# A minibinder against a Hyphomonas HEPN protein, variant by variant

The surface we are looking at is made of two helical stretches and a short loop that leads into one of them. It belongs to a RiboL-PSP-HEPN domain-containing protein from Hyphomonas, and a 64-residue minibinder was modelled across it. Every structure and outcome here was computed, and none came from a binding measurement.

Target sequence: MVPRERIGPALMAVQEGLKLARRELAGSQTDPPRRRWVPVALVSALQAGLVAALSGYESAGEGDVTDPAQPDRFAPIALLLRRARSTKYLNPPELLELPRRVVRDIETVVTARNIVLHGPDRVKIPEVNDAFRSVLQVLQQICLTHPSFPVEGHGVILSLIRDEICALERLLAPTG

Starting binder: SREVRYAFFNMREFLKYIEFTGATSDSPKWFELFGILMKAAAGKVSPEITQAFLDRVEELDRKN

Computed backbone of the complex, before any changes:
């Protein structure tokens, strides 16, 4: 698939992951175990957003989003982030610039996802609302404000993504 | 071409939005999304394809 042609499908996957995160987070108010699925959905959305970001620049290639060990699969979040923050893959000044705190927050959410999918059933998932907000801010930067995307080609799906991010941020806002 | 493909993508996403949510032209979001897709599609696809799309949109608006 030509790299620019995977932007649309990737953005659809972002929207679907965000919608799942929103539904599970809202449902967790009355059914706390549903909260376990929020990091799973957010990591899925973030992976798709990074795939879209790495596909949008002039020299994008097929290998930019794949796992070298398993080329039929998308790369893990850590590798996609390294690529998105590297002059090798994106042209300056369009690099994804993230504070160290935000990078740590992403790692926390990925760890939570790994615990949900692969860990023992009794391992408690930490309260990580600040980390969830950091992932949403990265997605907003990647999908909505970063100048490397051809927004005119994906206006409908980007509007839906904006709605999901806004809804999630309201759910994560401190009460008081 | 790329512009034609993007027009079809926006049209498809709009139809999916209507079909999956039941949204109608009574909704401000419906109008926002319709405006976005028409800007993307204007002058990119034939009048025949445009009319077929609009007919489908009107059909779904009646049903929802």
């Amino acid at each position: 698939m030509v790299p620019r042609e995977r932007i649309g499908p990737a953005l659809m996957a972002v929207q679907e992951g965000l919608k799942l995160a929103r539904r599970e987070l809202a449902g967790s108010q009355t059914d706390p175990p549903r909260r376990r699925w929020v990091p799973v959905a957010l990591v899925s959305a973030l992976q798709a957003g990074l795939v879209a970001a790495l596909s949008g620049y002039e020299s994008a290639g097929e290998g930019d989003v794949t796992d070298p060990a398993q080329p039929d699969r998308f790369a893990p979040i850590a590798l996609l982030l390294r690529r998105a923050r590297s002059t090798k893959y994106l042209n300056p000044p369009e690099l994804l610039e993230l504070p160290r705190r935000v990078v740590r927050d992403i790692e926390t959410v990925v760890t939570a996802r790994n615990i949900v999918l692969h860990g023992p059933d009794r391992v408690k998932i930490p309260e990580v609302n600040d980390a969830f907000r950091s992932v949403l801010q990265v997605l907003q930067q990647i999908c909505l404000t970063h100048p490397s995307f051809p927004v005119e080609g994906h206006g409908v799906i980007l509007s839906l993504i904006r709605d999901e991010i806004c809804a999630l941020e309201r759910l994560l806002a401190p009460t008081g | 071409s790329r512009e034609v493909r993007y027009a079809f993508f926006n049209m498809r996403e709009f139809l999916k939005y209507i079909e999956f949510t039941g949204a109608t032209s009574d909704s401000p979001k419906w109008f926002e999304l319709f405006g976005i897709l028409m800007k993307a599609a204007a002058g990119k696809v034939s009048p025949e394809i445009t009319q077929a799309f609009l007919d489908r949109v009107e059909e779904l608006d009646r049903k929802n």

The binder presented its first two helices to the target. Helix 1 ran past target E5, G8 and M12, touched the loop at G153 and H154, and reached V156 and L160. Helix 2 lay along target G155, V156, S159 and D163. Each variant was made from the best design so far, which we will call the parent sequence, and compared with it.

## L33→V

We begin on binder helix 2, where L33 rested against target V156. With valine in its place, predicted binding was weaker, and the variant could not be placed confidently on the target. Valine is also hydrophobic, but it is shorter and less suited to helices, and either difference may have mattered.

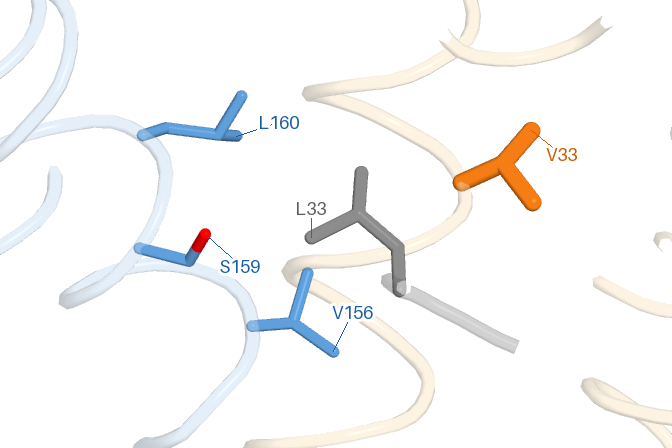
L33→V overlaid on the parent pose near target V156, S159 and L160, with the old side chain gray, the new one orange and target residues blue. In every panel, a dashed line is a polar contact in that particular model; some don't hold up in repeat predictions, and the text doesn't count them.

## E13→F

Binder E13, on helix 1, lay against target M12, and this mutation traded its charge for an aromatic ring. The variant was predicted to bind worse. No reliable pose emerged, perhaps because the ring needed more room than the site offered.

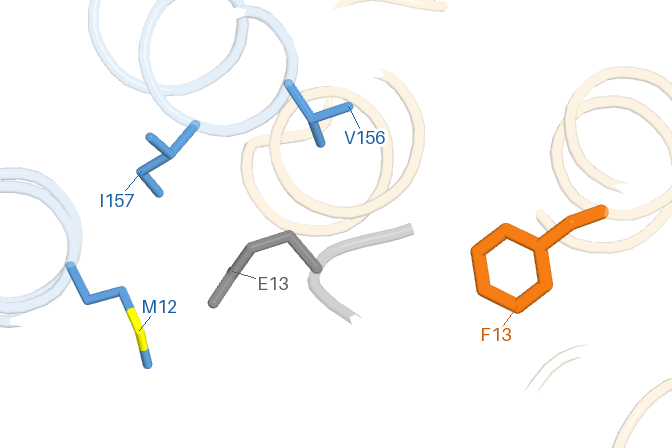
E13→F overlaid on the parent pose, with target M12, V156 and I157.

## Y17→S

One turn along, binder Y17 touched target L160 and was changed to serine. Predicted affinity fell, and the binder's placement became uncertain. Serine keeps a hydroxyl group, but it was probably too short to cover the leucine.

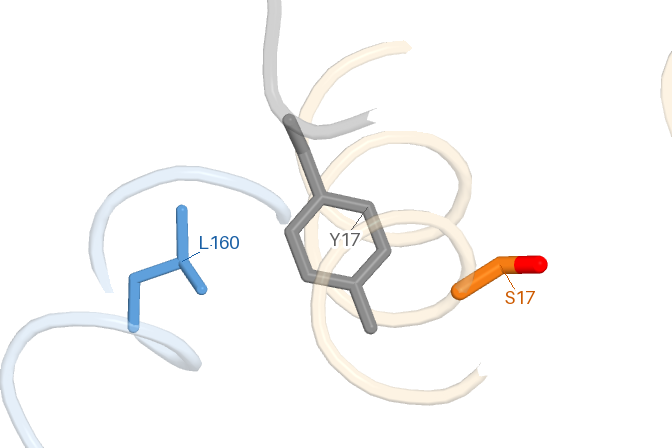
Y17→S in the parent pose, with target L160.

## N10→Y

Binder N10, on helix 1, hydrogen-bonded to the backbone of target G153 and V156 and also leaned on V156. With tyrosine there, the variant was expected to be a weaker binder. It had no dependable pose, and the bulky ring presumably could not reproduce those close backbone bonds.

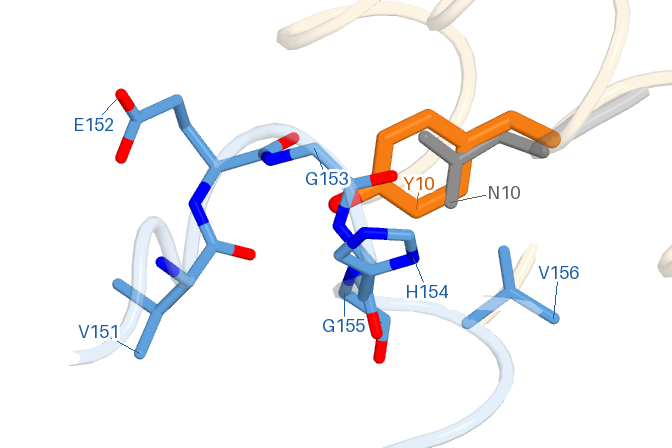
N10→Y overlaid on the parent pose, with target V151 through V156.

## R2→S, Y17→S and P47→D

Here three binder positions changed together. R2 sat near the like charge of target R4, Y17 covered target L160, and P47, on helix 3, made no lasting contact. The result was a predicted loss, without a settled pose. Y17→S had already hurt alone and could account for it, so we learn little about the other two mutations.

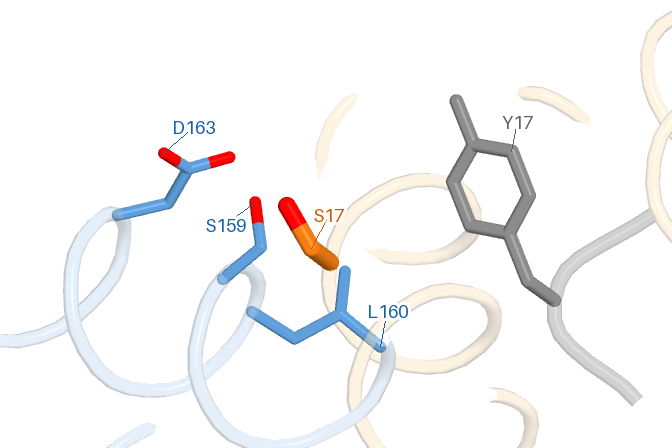
Y17→S in the parent pose, with target S159, L160 and D163.

## R2→K, Y17→N and I36→L

This variant altered binder R2, near target R4, and Y17, on target L160, along with I36, which reached from helix 2 to target G155 and V156. Predicted binding was weaker, and the complex was poorly defined. Losing the tyrosine ring was a plausible cause, though the three effects could not be separated.

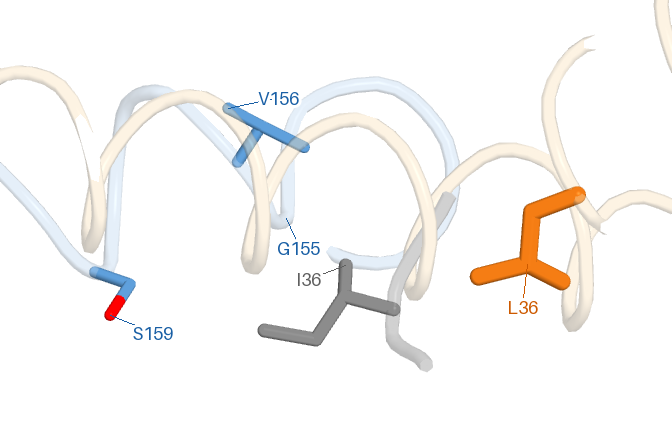
I36→L overlaid on the parent pose, with target G155, V156 and S159.

## Y17→H

Histidine put a different aromatic ring where binder Y17 met target L160. This variant was predicted to bind worse and found no convincing position on the target. A smaller, more polar ring may have been a poorer partner for leucine.

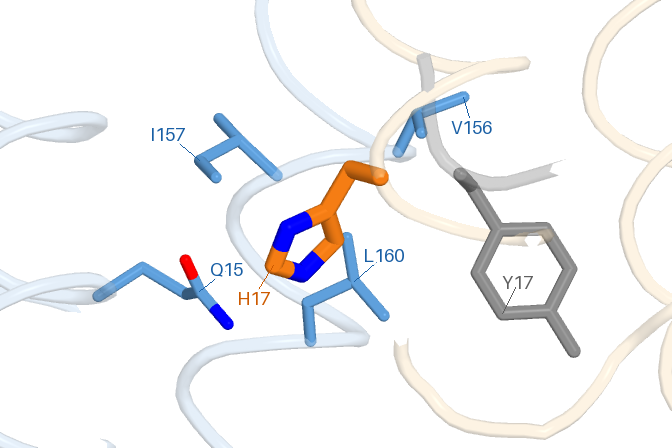
Y17→H in the parent pose, with target Q15, V156, I157 and L160.

## R5→S

Near the start of helix 1, binder R5 lay against target E5 and formed a salt bridge with it. When it became serine, predicted affinity fell. The pose was unresolved, but a short, neutral side chain cannot form that charge pair, which may explain the loss.

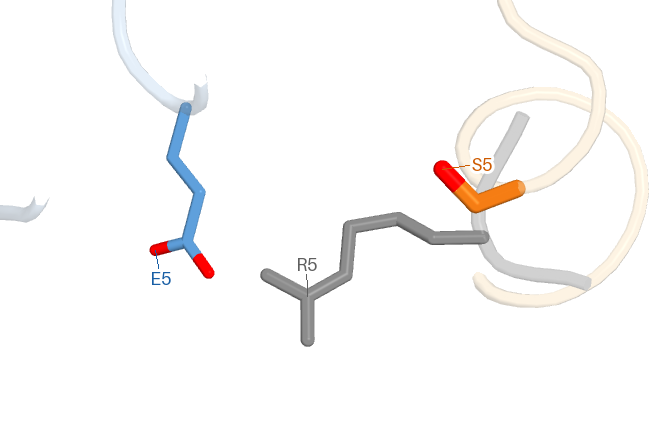
R5→S overlaid on the parent pose, with target E5.

## E13→V

We return to binder E13, against target M12, now replaced by valine. The variant was predicted to bind far better and became the parent sequence.

V13 nestled against target V156 and I157. Elsewhere, binder N10 gained a hydrogen bond to the backbone of target G155, while binder R5 lost its packing against target E5. Why valine? Glutamate probably paid a price for holding a charge among hydrophobic residues, away from water. Phenylalanine had removed that charge too, so the site seemed to need a side chain both nonpolar and compact.

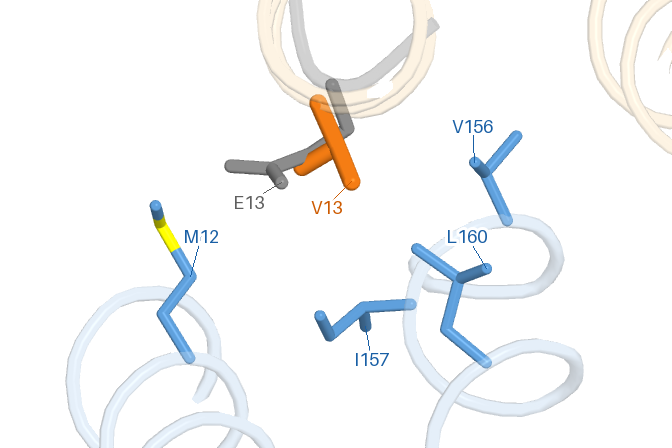
E13→V with target M12, V156, I157 and L160.

## F9→Y, N10→S and E32→R

In the new parent sequence, F9 on helix 1 touched target G8, M12, H154 and I157. Binder N10 bonded to the backbone of target G155 and V156, and E32 on helix 2 bonded to target S159. Mutating all three brought a large predicted loss and left no trustworthy pose. An added hydroxyl might have crowded position 9, or serine might have fallen short of the backbone, but no single mutation could be blamed.

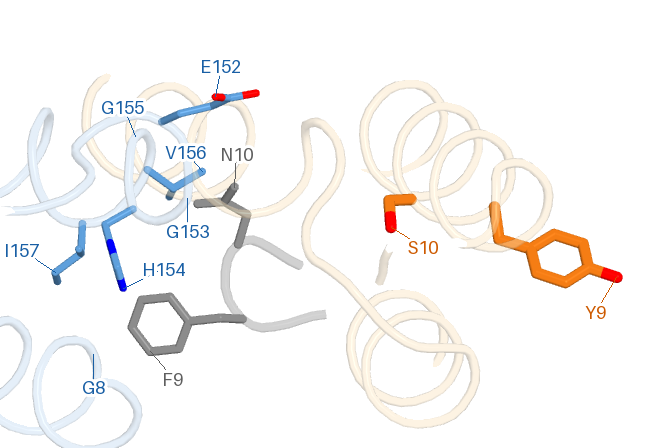
F9→Y and N10→S in the parent pose, with target G8 and E152 through I157.

## R5→K, N10→L and V13→M

These mutations all fell on binder helix 1. By now R5 only grazed target E5, while N10 held the target backbone and V13 met target V156 and I157. Predicted binding was far weaker, with no clear docking arrangement. Leucine has no side-chain group for hydrogen bonding, and methionine may have been too long for the valine site, so either could have contributed.

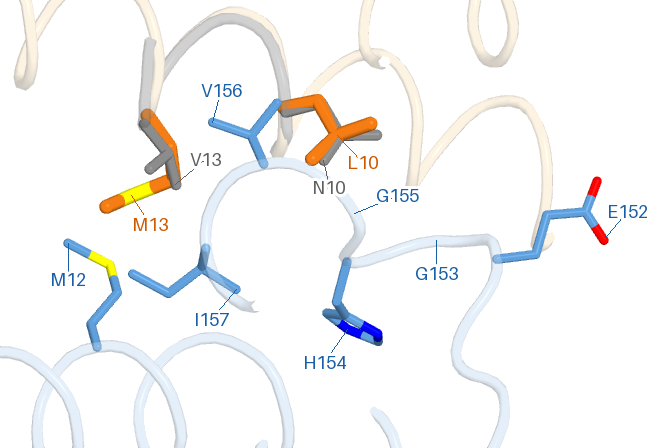
N10→L and V13→M in the parent pose, with target M12 and E152 through I157.

## N10→F

Phenylalanine replaced binder N10, the partner of the target backbone at G155 and V156. Predicted affinity fell sharply, and the binder had no well-defined position. As with tyrosine, a large ring probably fitted badly where a small polar group had made hydrogen bonds.

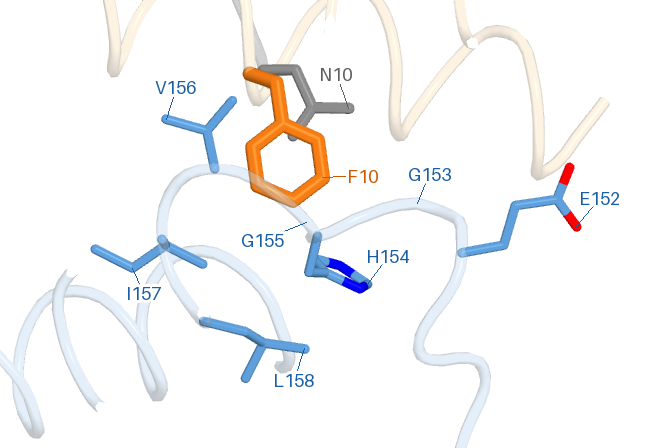
N10→F overlaid on the parent pose, with target E152 through L158.

## L37→F

Binder L37, on helix 2, only brushed target V156. With phenylalanine there, predicted binding was about the same, and the parent sequence kept its leucine. The ring made just as glancing a contact, suggesting that this position lay too far toward the rim for extra bulk to matter.

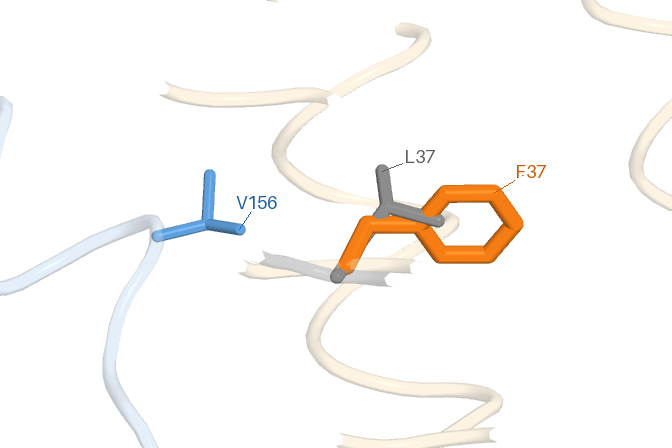
L37→F with target V156.

## K29→Y, E32→R and I36→M

Now consider the contact face of binder helix 2. K29 formed a salt bridge with target D163, both K29 and E32 hydrogen-bonded to target S159, and I36 covered target G155 and V156. The triple variant was expected to be a much weaker binder. Its placement was unreliable. Losing the charge pair and reshaping the nearby contacts could have acted together.

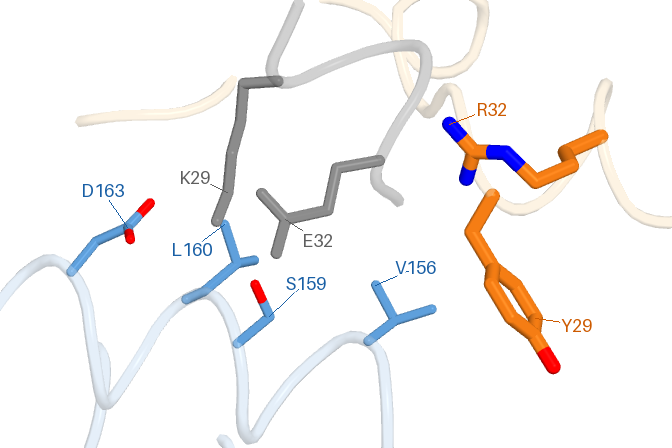
K29→Y and E32→R in the parent pose, with target V156, S159, L160 and D163.

## Y17→F

This mutation removed only the hydroxyl from binder Y17, which rested on target L160. The variant was predicted to bind far worse, and no confident model of the complex emerged. The leucine contact does not explain this, since phenylalanine keeps the ring. The hydroxyl apparently mattered, though it had no identified partner on the target.

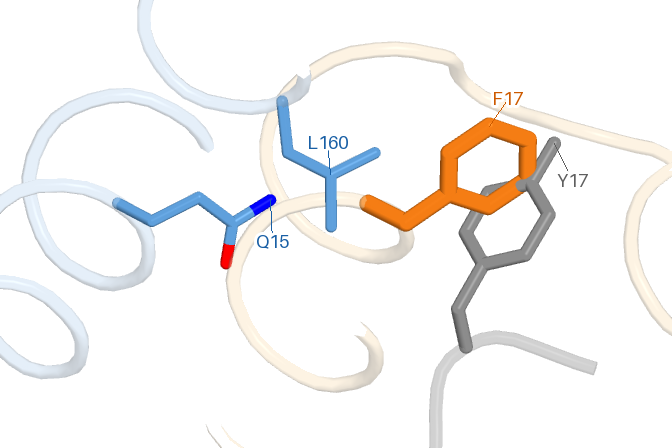
Y17→F overlaid on the parent pose, with target Q15 and L160.

## F31→K

Binder F31, on helix 2, had no consistent contact with the target and was changed to lysine. This brought a predicted gain, and K31 joined V13 in the parent sequence.

The lysine made no lasting contact either, and binder N10 lost its bond to target G155, so the contacts did not account for the gain. Possibly a charged side chain suited this part of the binder better than a hydrophobic ring.

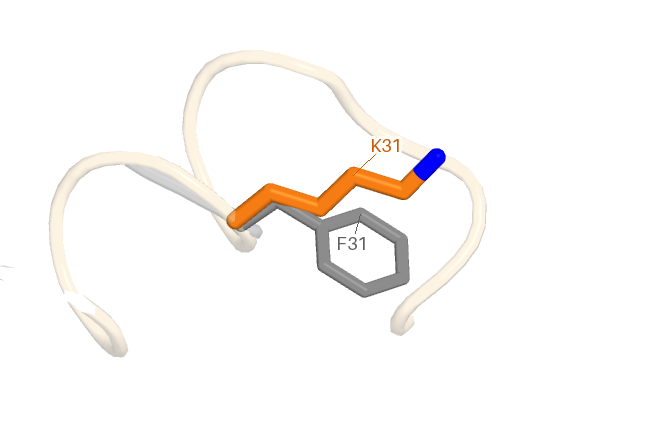
F31→K, with no target residue close enough to be drawn.

## N10→E, F20→E and M38→K

At this stage, binder N10 bonded to the backbone of target G153 and V156 and touched V156. Neither F20 on helix 1 nor M38 on helix 2 engaged the target steadily. With all three mutated, predicted affinity rose, and the set was carried into the parent sequence.

E10 lay against target G153, H154 and V156 and hydrogen-bonded to the backbone of G155, V156 and I157. Those three residues begin a helix, where free backbone NH groups typically welcome a negative carboxylate. Binder E20 formed a salt bridge with target K19, binder V13 added contact with target M12, and K38 found no steady partner. Both glutamates were plausible contributors, but none of the mutations was tested alone.

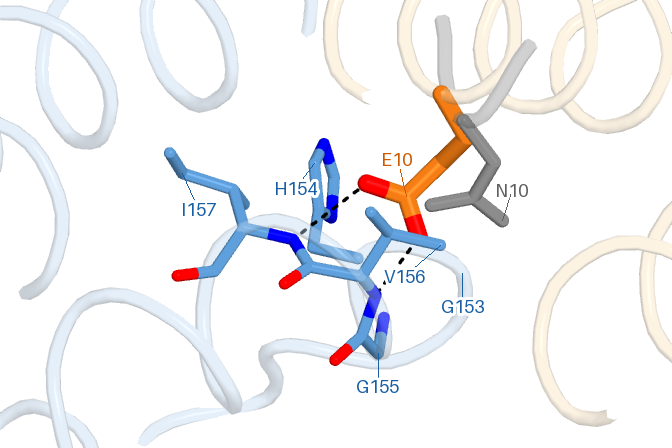
N10→E with target G153 through I157.

## E10→D, E32→R and I36→V

This variant shortened binder E10, which capped that target helix, and I36, which covered target G155 and V156. It also reversed the charge of binder E32, a partner of target S159. Predicted binding was much weaker, and the parent sequence stood.

Notice how much survived. D10 kept the backbone bonds, V36 kept the same neighbours, and R32 still bonded to S159 while adding a salt bridge to target D163. Binder L37 also gained contact with target V156. However, D10 no longer touched target G153, binder K29 lost its bond to S159, and binder L33 came away from V156. The shorter side chains may have loosened the fit, or arginine may have disturbed K29.

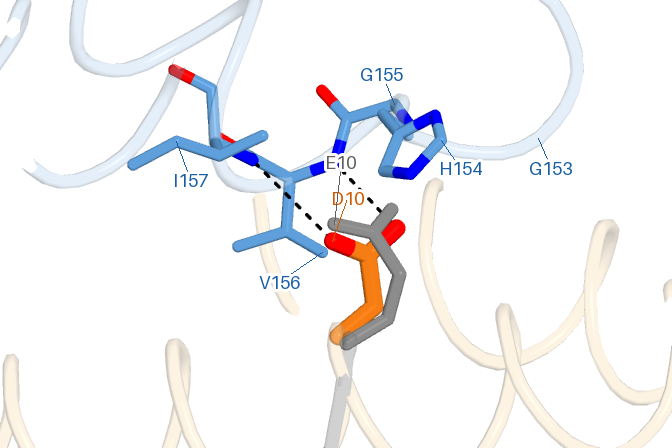
E10→D with target G153 through I157.

## E13→V, F31→K, N10→E, F20→E and M38→K together

The best design overall carried these five mutations. It was predicted to bind far better than the starting binder, and its interface was modelled with confidence.

Final binder: SREVRYAFFEMRVFLKYIEETGATSDSPKWKELFGILKKAAAGKVSPEITQAFLDRVEELDRKN

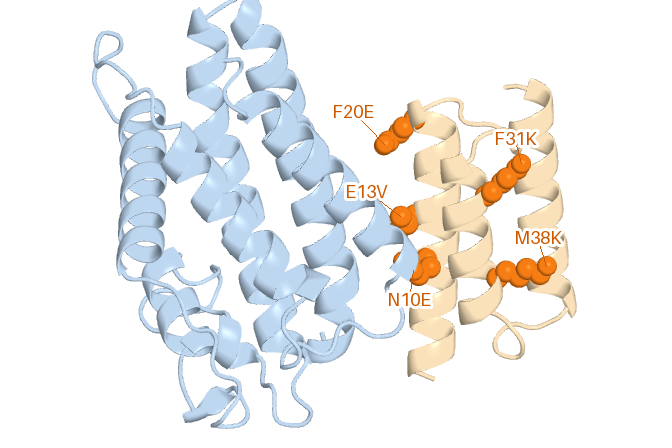
The whole final complex, with the target pale blue, the binder pale orange and side chains that differ from the start as orange spheres.

So what does this target want? At the centre, the predictions favored a compact hydrophobic residue at binder position 13, with valine meeting target M12, V156 and I157. Beside it, they favored a hydrogen-bond acceptor at position 10, glutamate in the best design, facing the start of the target helix. Binder Y6 and F9 covered the adjacent loop, and tyrosine at position 17, over target L160, was preferred to every replacement tried.

Around that centre, the best model kept binder L33 and I36 on target V156, and binder K29 and E32 on target S159. Binder R5, K16, E20 and K29 paired with target E5, E16, K19 and D163, respectively, although only R5 was mutated alone. Away from the interface, lysine was favored over phenylalanine at position 31.

The predictions argued against aromatic rings at binder positions 10 and 13, glutamate at 13, and trimming R5 to serine or L33 to valine. They also urged care with mutations that look conservative, since even removing the hydroxyl of Y17 brought a large predicted loss.